The target was a RelE/StbE replicon stabilization toxin from a Candidatus Saccharibacteria bacterium, and the sequence used may represent one domain of it.

Target sequence: MKAKLVFTKKAQKELGRLDAQTRKRIAIKLQYYLEQEKPLEHARPLVHSSLGSFRFRVGHYRIAFDKEGSKYVVVSVIHRKNAYKK

Starting binder, a nanobody (VHH) of 118 residues: QVQLQESGGGLVQPGGSLRLSCAASGSTFLISTMGWYRQVPGKERELVATISDDGSTKFADSARGRFTISRGNAKNTVYLQMNNLKPEDTAVYYCWSRWGTSPSWSTWGQGTQVTVSS

A model of the two together, with the target as the first chain:
Amino acid sequence: MKAKLVFTKKAQKELGRLDAQTRKRIAIKLQYYLEQEKPLEHARPLVHSSLGSFRFRVGHYRIAFDKEGSKYVVVSVIHRKNAYKK
Amino acid sequence: QVQLQESGGGLVQPGGSLRLSCAASGSTFLISTMGWYRQVPGKERELVATISDDGSTKFADSARGRFTISRGNAKNTVYLQMNNLKPEDTAVYYCWSRWGTSPSWSTWGQGTQVTVSS
């Protein structure tokens, strides 16, 4: 099955706060990960996290997501310095 | 990933104007390049205009100066304003979207007919 990418409303707002070059870099890297034979091998599992089950890293940004079948549901897009504010 | 729904096509006289709309459902609009292609029966689809996620635009030579493209990010919608229409503009107009750099991540709308007839 071909991978599908979805952003939650929260993740869309977080993307909207970034400049266009940063959004493009994130999109290109996400496309790279999702084109791999086993995309989850490029992700770090998250344990005891309310921010999703897995995380991709794109530069200084952390892309938390859940996987639902072929669908990768991005739940947050945040700078690593802000990942532990809560 | 994204579903695209075009509207605004129809019959118009030469010299007239039409505004095409493309509503994008789904969540990747902010990272997508959006655009319009058109197709005359028996020919390949041809580019009309694109608008990148940063607002940069490109136009086919046949459209430059007569058409404008814009995006409403609050409504996840792309618009093609077509002015001074000519019979040569008669075609099915397709909304198109791509995120990233690979064409395998592109999506097409179902198309809307534009007919320019005297």
């Amino acid at each position: 099955m071909k991978a599908k990418l979805v952003f939650t409303k929260k993740a869309q707002k977080e993307l909207g706060r970034l400049d266009a070059q940063t959004r493009k870099r994130i999109a290109i890297k996400l496309q790279y990960y999702l084109e791999q034979e086993k995309p989850l091998e490029h992700a770090r599992p998250l344990v005891h996290s309310s921010l999703g089950s897995f995380r991709f890293r794109v530069g200084h940004y952390r892309i938390a997501f859940d996987k639902e079948g072929s669908k990768y549901v991005v739940v947050s897009v945040i700078h690593r310095k802000n990942a532990y504010k809560k | 990933q994204v579903q695209l729904q075009e509207s605004g096509g129809g019959l118009v006289q030469p010299g007239g104007s039409l505004r095409l709309s493309c509503a994008a459902s789904g969540s990747t609009f902010l990272i997508s390049t959006m655009g319009w292609y058109r197709q005359v029966p028996g020919k390949e689809r041809e580019l009309v205009a694109t608008i990148s996620d940063d607002g940069s635009t490109k136009f086919a030579d046949s459209a430059r100066g007569r058409f404008t493209i814009s995006r409403g990010n609050a409504k996840n919608t792309v618009y093609l304003q077509m002015n001074n229409l000519k019979p040569e503009d008669t075609a099915v107009y397709y909304c198109w979207s791509r995120w990233g750099t690979s064409p395998s991540w592109s999506t097409w709308g179902q198309g809307t007919q534009v007919t320019v007839s005297s």

Residues were numbered sequentially along each chain, without an antibody numbering scheme. The site comprised target loop residues K2 and A3, the strand from K4 to F7, and helical residues between Q12 and E35. The starting binder approached it mainly through CDR1 and CDR3. All structures and effects on binding described here were computed, not measured. Each candidate was built on the running best and compared with it.

## Candidate 1: S27G

Binder S27, in CDR1, lay against target V6, F7 and Q12 and hydrogen-bonded to the F7 backbone. With glycine in its place, the nanobody was predicted to bind better, and S27G was carried forward.

G27 only grazed target F7 and Q12, but neighboring binder G26 now formed a backbone-to-backbone hydrogen bond with F7. Binder I31 also reached target R23, and binder D53 formed a salt bridge with target K24. In CDR3, W99 and S102 lost backbone hydrogen bonds to target Q31, and T101 left target I28. A small, flexible glycine may have let CDR1 settle more favorably along the strand.

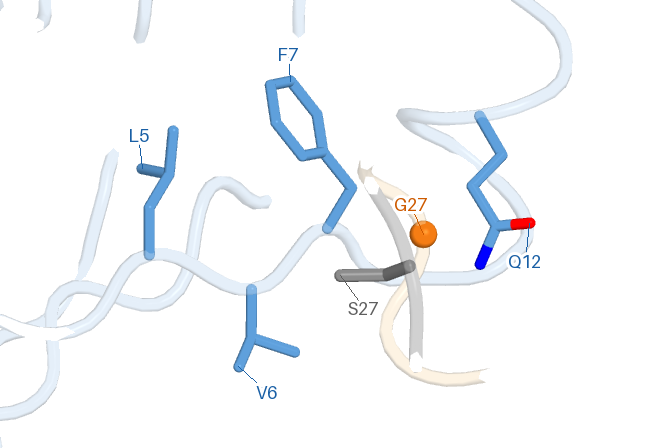
S27G near target V6, F7 and Q12, with the old side chain in gray, the new residue in orange and target residues in blue. These views use one predicted model apiece and draw its polar contacts as dashes; only those that persist from model to model count as bonds in the text.

## Candidate 2: W99F and W105R

Both CDR3 tryptophans were replaced. Binder W99 had contacted target L5, A27, L30, Q31 and L34, while W105 covered target K2, A3, Q31, L34 and E35 and hydrogen-bonded to E35. Predicted affinity was far lower.

No reliable binding arrangement emerged. Removing so much aromatic surface probably weakened the packing around target L34, although this pair did not show which substitution mattered.

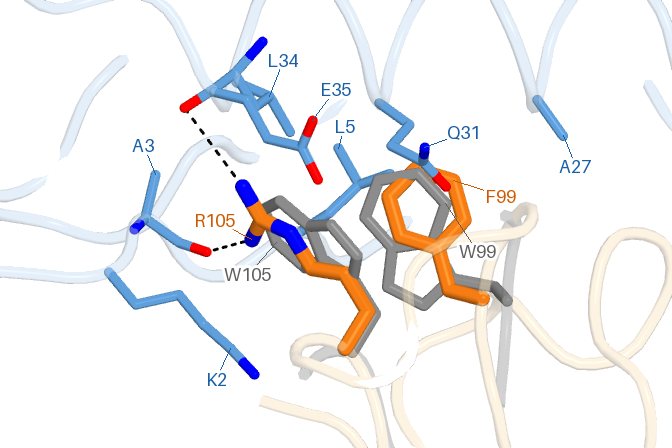
W99F and W105R with target residues including L5, Q31, L34 and E35.

## Candidate 3: W105R

Here arginine alone replaced binder W105, whose ring spanned target K2, A3, Q31, L34 and E35. The substitution was predicted to impair binding severely.

The nanobody could not be placed with confidence. W105R was thus sufficient for a large loss, leaving the effect of W99F unknown. Arginine could in principle pair with target E35, but it lacks the broad indole face and would bring positive charge near target K2.

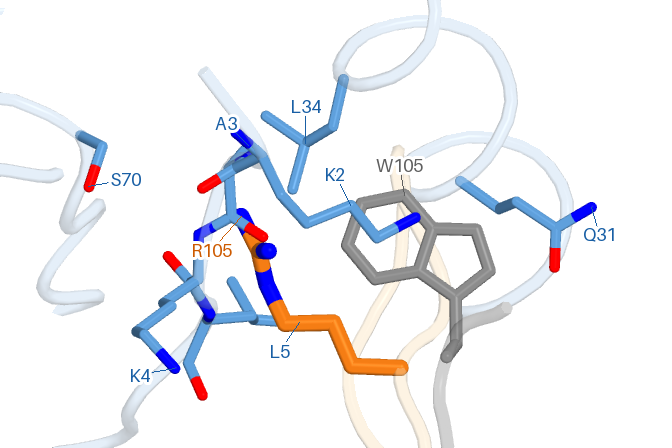
W105R laid onto the earlier design's pose, near target K2, A3, Q31 and L34.

## Candidate 4: I31V and D54W

Binder I31, in CDR1, sat among target F7, L15, R23 and A27, whereas D54, in CDR2, had no stable target contact. The candidate with valine and tryptophan at these positions was predicted to bind much worse.

Its position on the target was uncertain. Valine might have underfilled a largely hydrophobic patch, or tryptophan might have crowded the interface; the effects could not be separated.

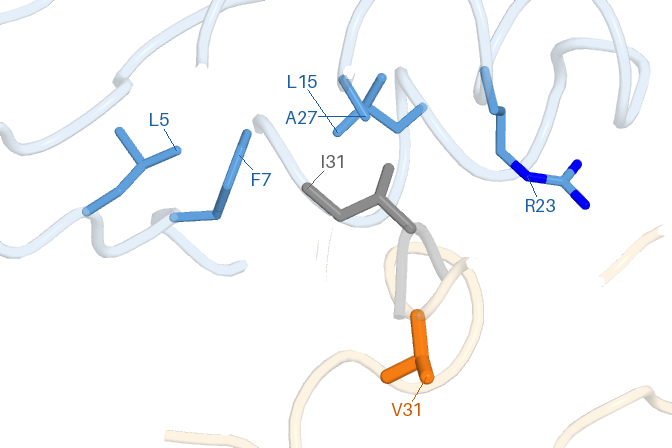
I31V with target F7, L15, R23 and A27.

## Candidate 5: D53S and D54E

Two adjacent CDR2 aspartates were changed. Binder D53 held the salt bridge to target K24, and D54 made no persistent contact. Predicted affinity was higher, so the running best now carried S27G, D53S and D54E.

S53 just brushed target A20, while E54 rested against A20 and took over the salt bridge to K24. The longer glutamate plausibly reached the lysine more comfortably while adding packing, but neither substitution could be credited individually.

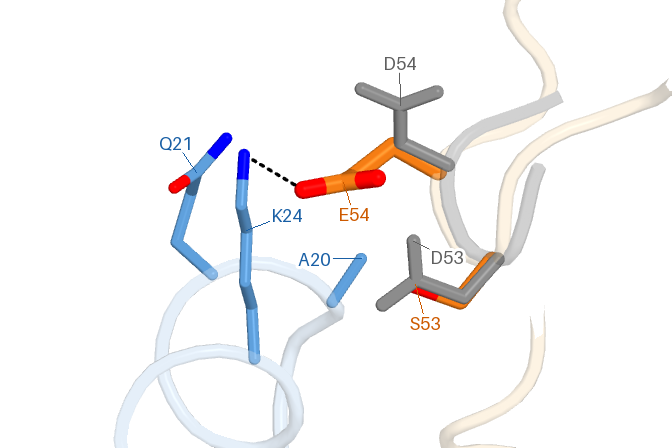
D53S and D54E with target A20, Q21 and K24.

## Candidate 6: L30I

Binder L30, in CDR1, contacted target L15 and R23. Exchanging it for its isomer, isoleucine, was predicted to impair binding.

I30 kept both partners, but adjacent binder I31 lost its own contacts with them. Isoleucine branches closer to the backbone than leucine, which may have shifted the loop. Shape therefore appeared to matter here as well as hydrophobicity.

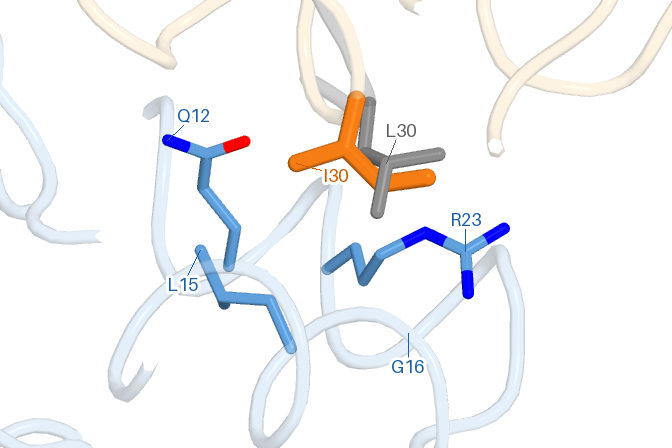
L30I with target Q12, L15, G16 and R23.

## Candidate 7: T28Y

Tyrosine replaced binder T28, a CDR1 residue nestled against L5 and F7 of the target strand. The resulting nanobody was predicted to bind far worse.

Y28 retained F7 but lost L5. Elsewhere, binder W99 picked up target A27, and binder T101 lost a hydrogen bond to target Q31. The ring was probably too large for the space that threonine occupied, disturbing the fit as far away as CDR3.

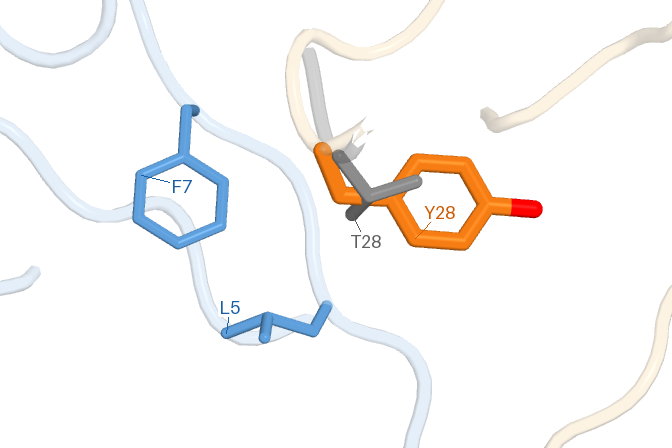
T28Y with target L5 and F7.

## Candidate 8: L30I and I31K

These substitutions altered neighboring CDR1 residues. Binder L30 and I31 both touched target L15 and R23, and I31 also met F7 and A27. Together they were predicted to impair binding greatly.

No dependable model of the complex was obtained. L30I alone had caused a smaller predicted loss, suggesting that I31K added to it. Lysine would place a charge in a mostly nonpolar patch, close to the like charge of target R23.

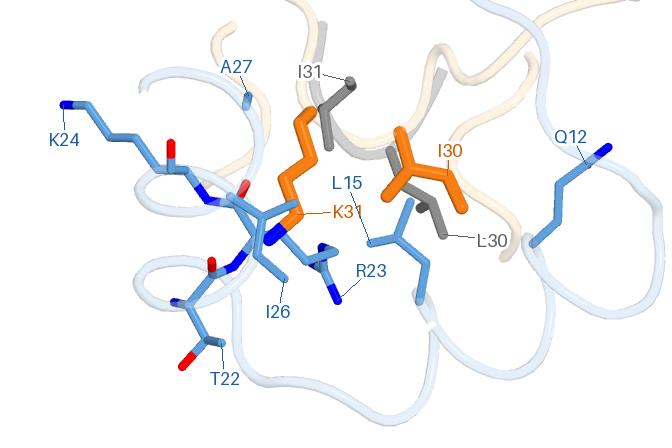
L30I and I31K laid onto the earlier design's pose, near target L15, R23, K24 and A27.

## Candidate 9: S53M and G100H

Binder S53 in CDR2 lightly touched target A20, and G100 in CDR3 lightly touched target Q31. With both enlarged, predicted affinity was much lower.

M53 lay against target R23 and K24, and H100 both packed against and hydrogen-bonded to target Q31 and E35. However, binder W105 lost its packing with those same residues, and framework Q1 left target K4. Histidine may have displaced the tryptophan, trading established contacts for less useful ones, though methionine could also have contributed.

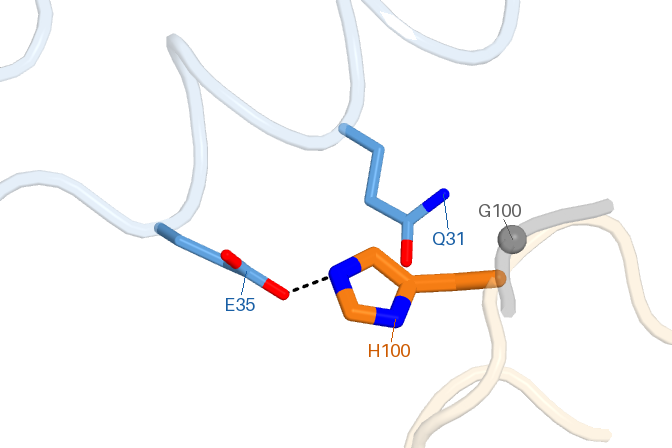
G100H with target Q31 and E35.

## Candidate 10: W105L

Leucine was placed at binder position 105, where tryptophan had covered target K2, A3, Q31, L34 and E35 and hydrogen-bonded to E35. This candidate was predicted to bind worse.

L105 contacted only Q31, and a new hydrogen bond between binder N76 and target Q12 did not appear to compensate. The predicted loss was milder than with arginine. This suggested that nonpolar character helped, but that the position also benefited from the breadth and hydrogen-bond donor of the indole.

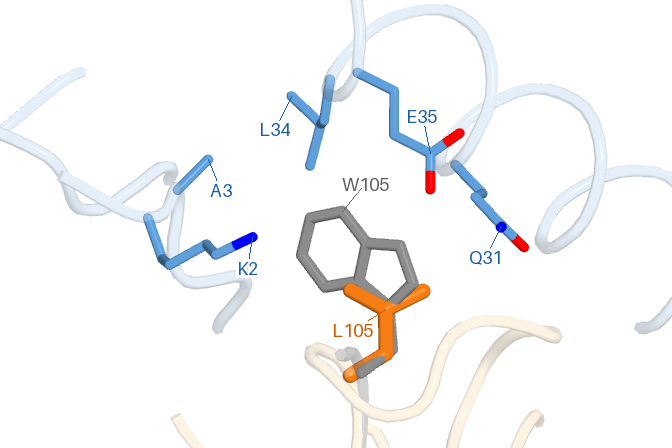
W105L with target K2, A3, Q31, L34 and E35.

## Candidate 11: I31V and S104D

Binder I31 contacted target F7, L15, R23 and A27, and the backbone of CDR3 residue S104 hydrogen-bonded to target K2. Substituting valine and aspartate, respectively, was predicted to impair binding sharply.

The binding mode was left unresolved. This result and that of candidate 4 pointed toward their shared substitution, I31V, perhaps through lost hydrophobic packing. Valine was never tested alone, however, so S104D could not be cleared.

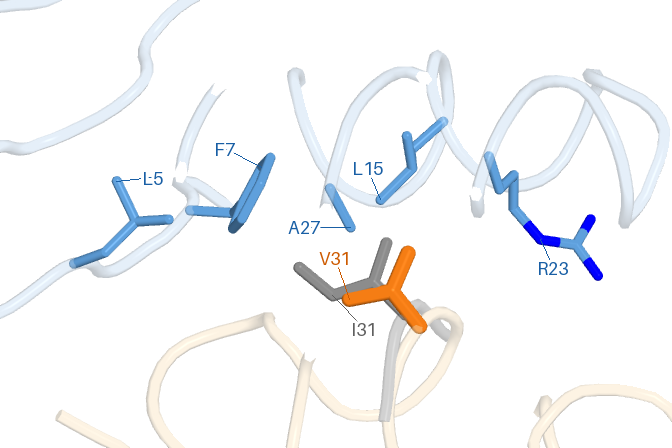
I31V beside target L5, F7, L15, R23 and A27.

## Candidate 12: G26M and L30D

In CDR1, binder G26 made the backbone hydrogen bond to target F7, and L30 leaned on target L15 and R23. Predicted affinity for the double variant was far lower.

No convincing docked arrangement was found. Methionine might have restricted the backbone geometry needed at the strand, and aspartate would set a charge against nonpolar L15, even with R23 nearby. Either could have been responsible.

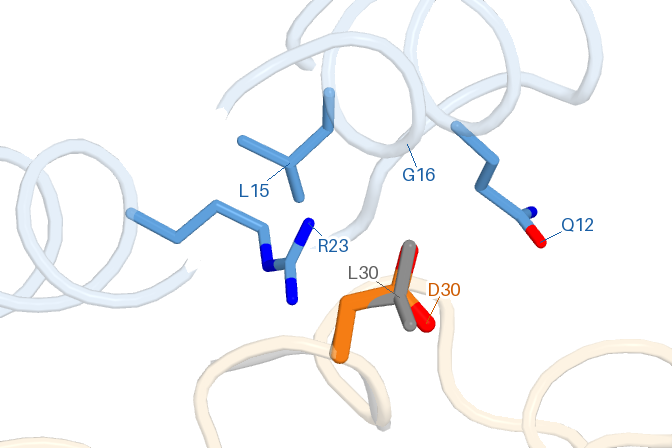
L30D laid onto the earlier design's pose, near target Q12, L15, G16 and R23.

## Candidate 13: I31R and T101Y

Arginine replaced binder I31 in the patch formed by target F7, L15, R23 and A27. Tyrosine replaced CDR3 residue T101, which hydrogen-bonded to target Q31 through its backbone and side chain. The pair was predicted to bind much worse.

The model gave no trustworthy placement. Arginine, like lysine, probably suited the patch poorly, while tyrosine could not readily hold a hydroxyl where threonine had. Their separate effects were unknown.

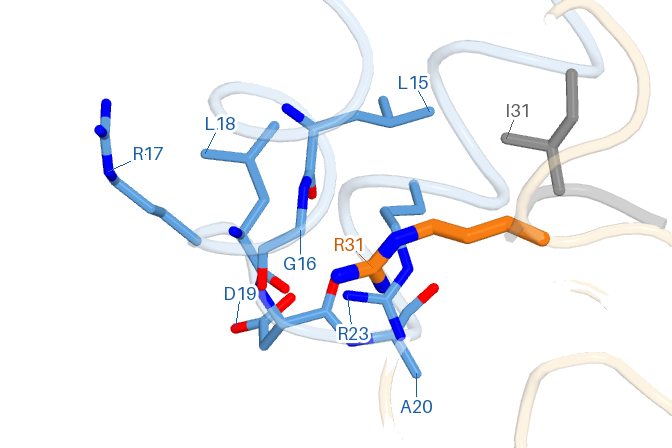
I31R laid onto the earlier design's pose, near target L15, A20 and R23.

## Candidate 14: G27V

Binder G27 made only glancing contact with target F7 and Q12. Introducing valine was predicted to impair binding severely.

The complex could not be modelled confidently. Since glycine had also been favored over serine, this position probably called for minimal bulk or backbone freedom, which would help G26 meet the target strand. Sparse contact did not imply room for a side chain.

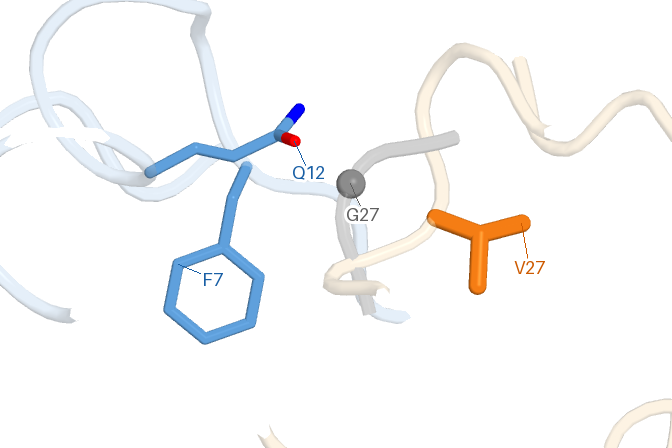
G27V with target F7 and Q12.

## Candidate 15: I31D and T101S

Binder I31, in contact with target F7, L15, R23 and A27, became aspartate, and T101, hydrogen-bonded to target Q31, became serine. The predicted affinity was much lower than that of the running best.

The nanobody's orientation was not well defined. Serine preserved a hydroxyl, whereas aspartate replaced a hydrophobic side chain with a charged one. I31D was therefore the likelier cause on chemical grounds, although it was not isolated.

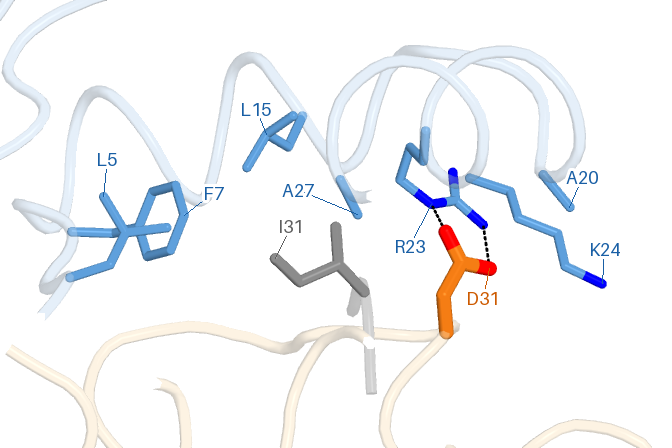
I31D with target residues including F7, L15, R23 and A27.

## Candidate 16: G27H and L30Y

Rings were introduced at binder G27, which skimmed target F7 and Q12, and at binder L30, which met target L15 and R23. This nanobody was predicted to bind far worse.

No credible bound arrangement resulted. Added bulk at either position could have kept CDR1 from seating against the target.

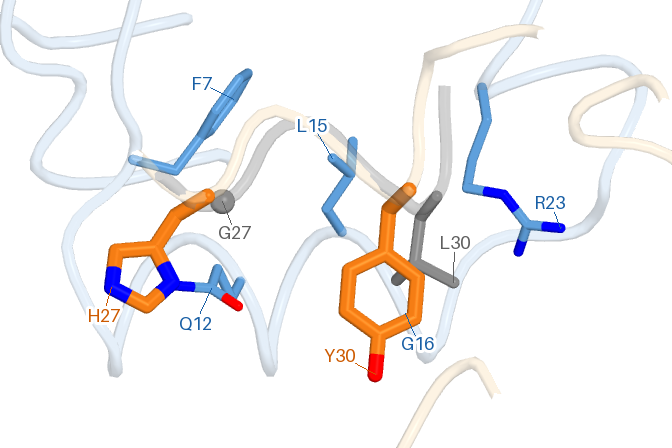
G27H and L30Y with target F7, Q12, L15 and R23.

## Candidate 17: L30Y

Tyrosine alone replaced binder L30 beside target L15 and R23. It was predicted to impair binding greatly.

Placement was again unreliable, so L30Y could account for the previous result without G27H. Together with the isoleucine and aspartate variants, this suggested a nonpolar site closely matched to the size and branching of leucine.

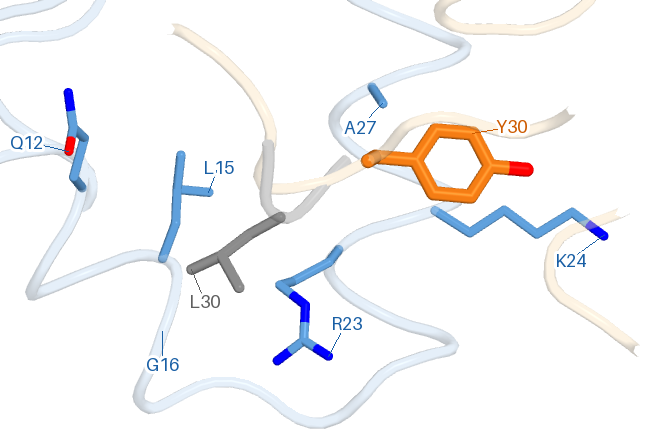
L30Y with target residues including Q12, L15, G16 and R23.

## Candidate 18: E54I

Binder E54 lay against target A20 and formed the salt bridge to target K24. With isoleucine there, predicted affinity was far lower.

I54 preserved the A20 contact but could not pair with the lysine. The comparison suggested that the main value of glutamate lay in its charge.

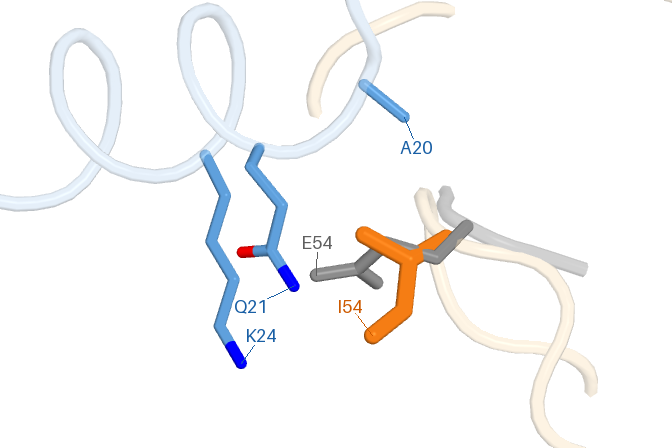
E54I with target A20, Q21 and K24.

## Overall best design

Candidate 5, carrying S27G, D53S and D54E, was the best overall. It was predicted to bind far better than the starting nanobody, with moderate confidence in the modelled interface.

Final sequence: QVQLQESGGGLVQPGGSLRLSCAASGGTFLISTMGWYRQVPGKERELVATISSEGSTKFADSARGRFTISRGNAKNTVYLQMNNLKPEDTAVYYCWSRWGTSPSWSTWGQGTQVTVSS

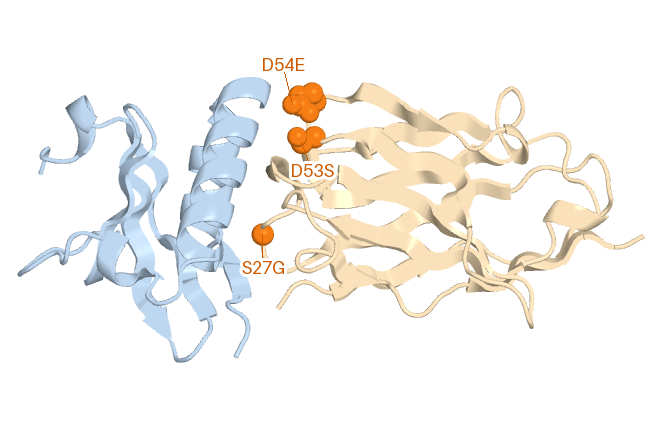
The final complex, with the target in pale blue, the binder in pale orange and side chains that differ from the start as orange spheres.

## What the predictions favored

Along the target strand, the predictions favored a compact, flexible CDR1: binder G26 hydrogen-bonded to the F7 backbone, glycine at position 27, and a small threonine at position 28 against target L5 and F7. The patch formed by target F7, L15, R23 and A27 was best served by the aliphatic binder pair L30 and I31, although substitutions at position 31 were only tested in combination. In CDR2, an acidic side chain able to reach target K24 was favored, supplied by E54 next to S53.

In CDR3, the predictions favored tryptophan at position 105, spanning target K2 to A3 and the helix face at Q31, L34 and E35. Binder W99 packed against target L5, L30, Q31 and L34, while binder T101 and S104 hydrogen-bonded to target Q31 and K2, respectively; their individual importance was not established. The predictions argued against added bulk at binder positions 27, 28 and 30, charges in the hydrophobic CDR1 pair, loss of the K24 salt bridge, and new contacts gained at the expense of W105.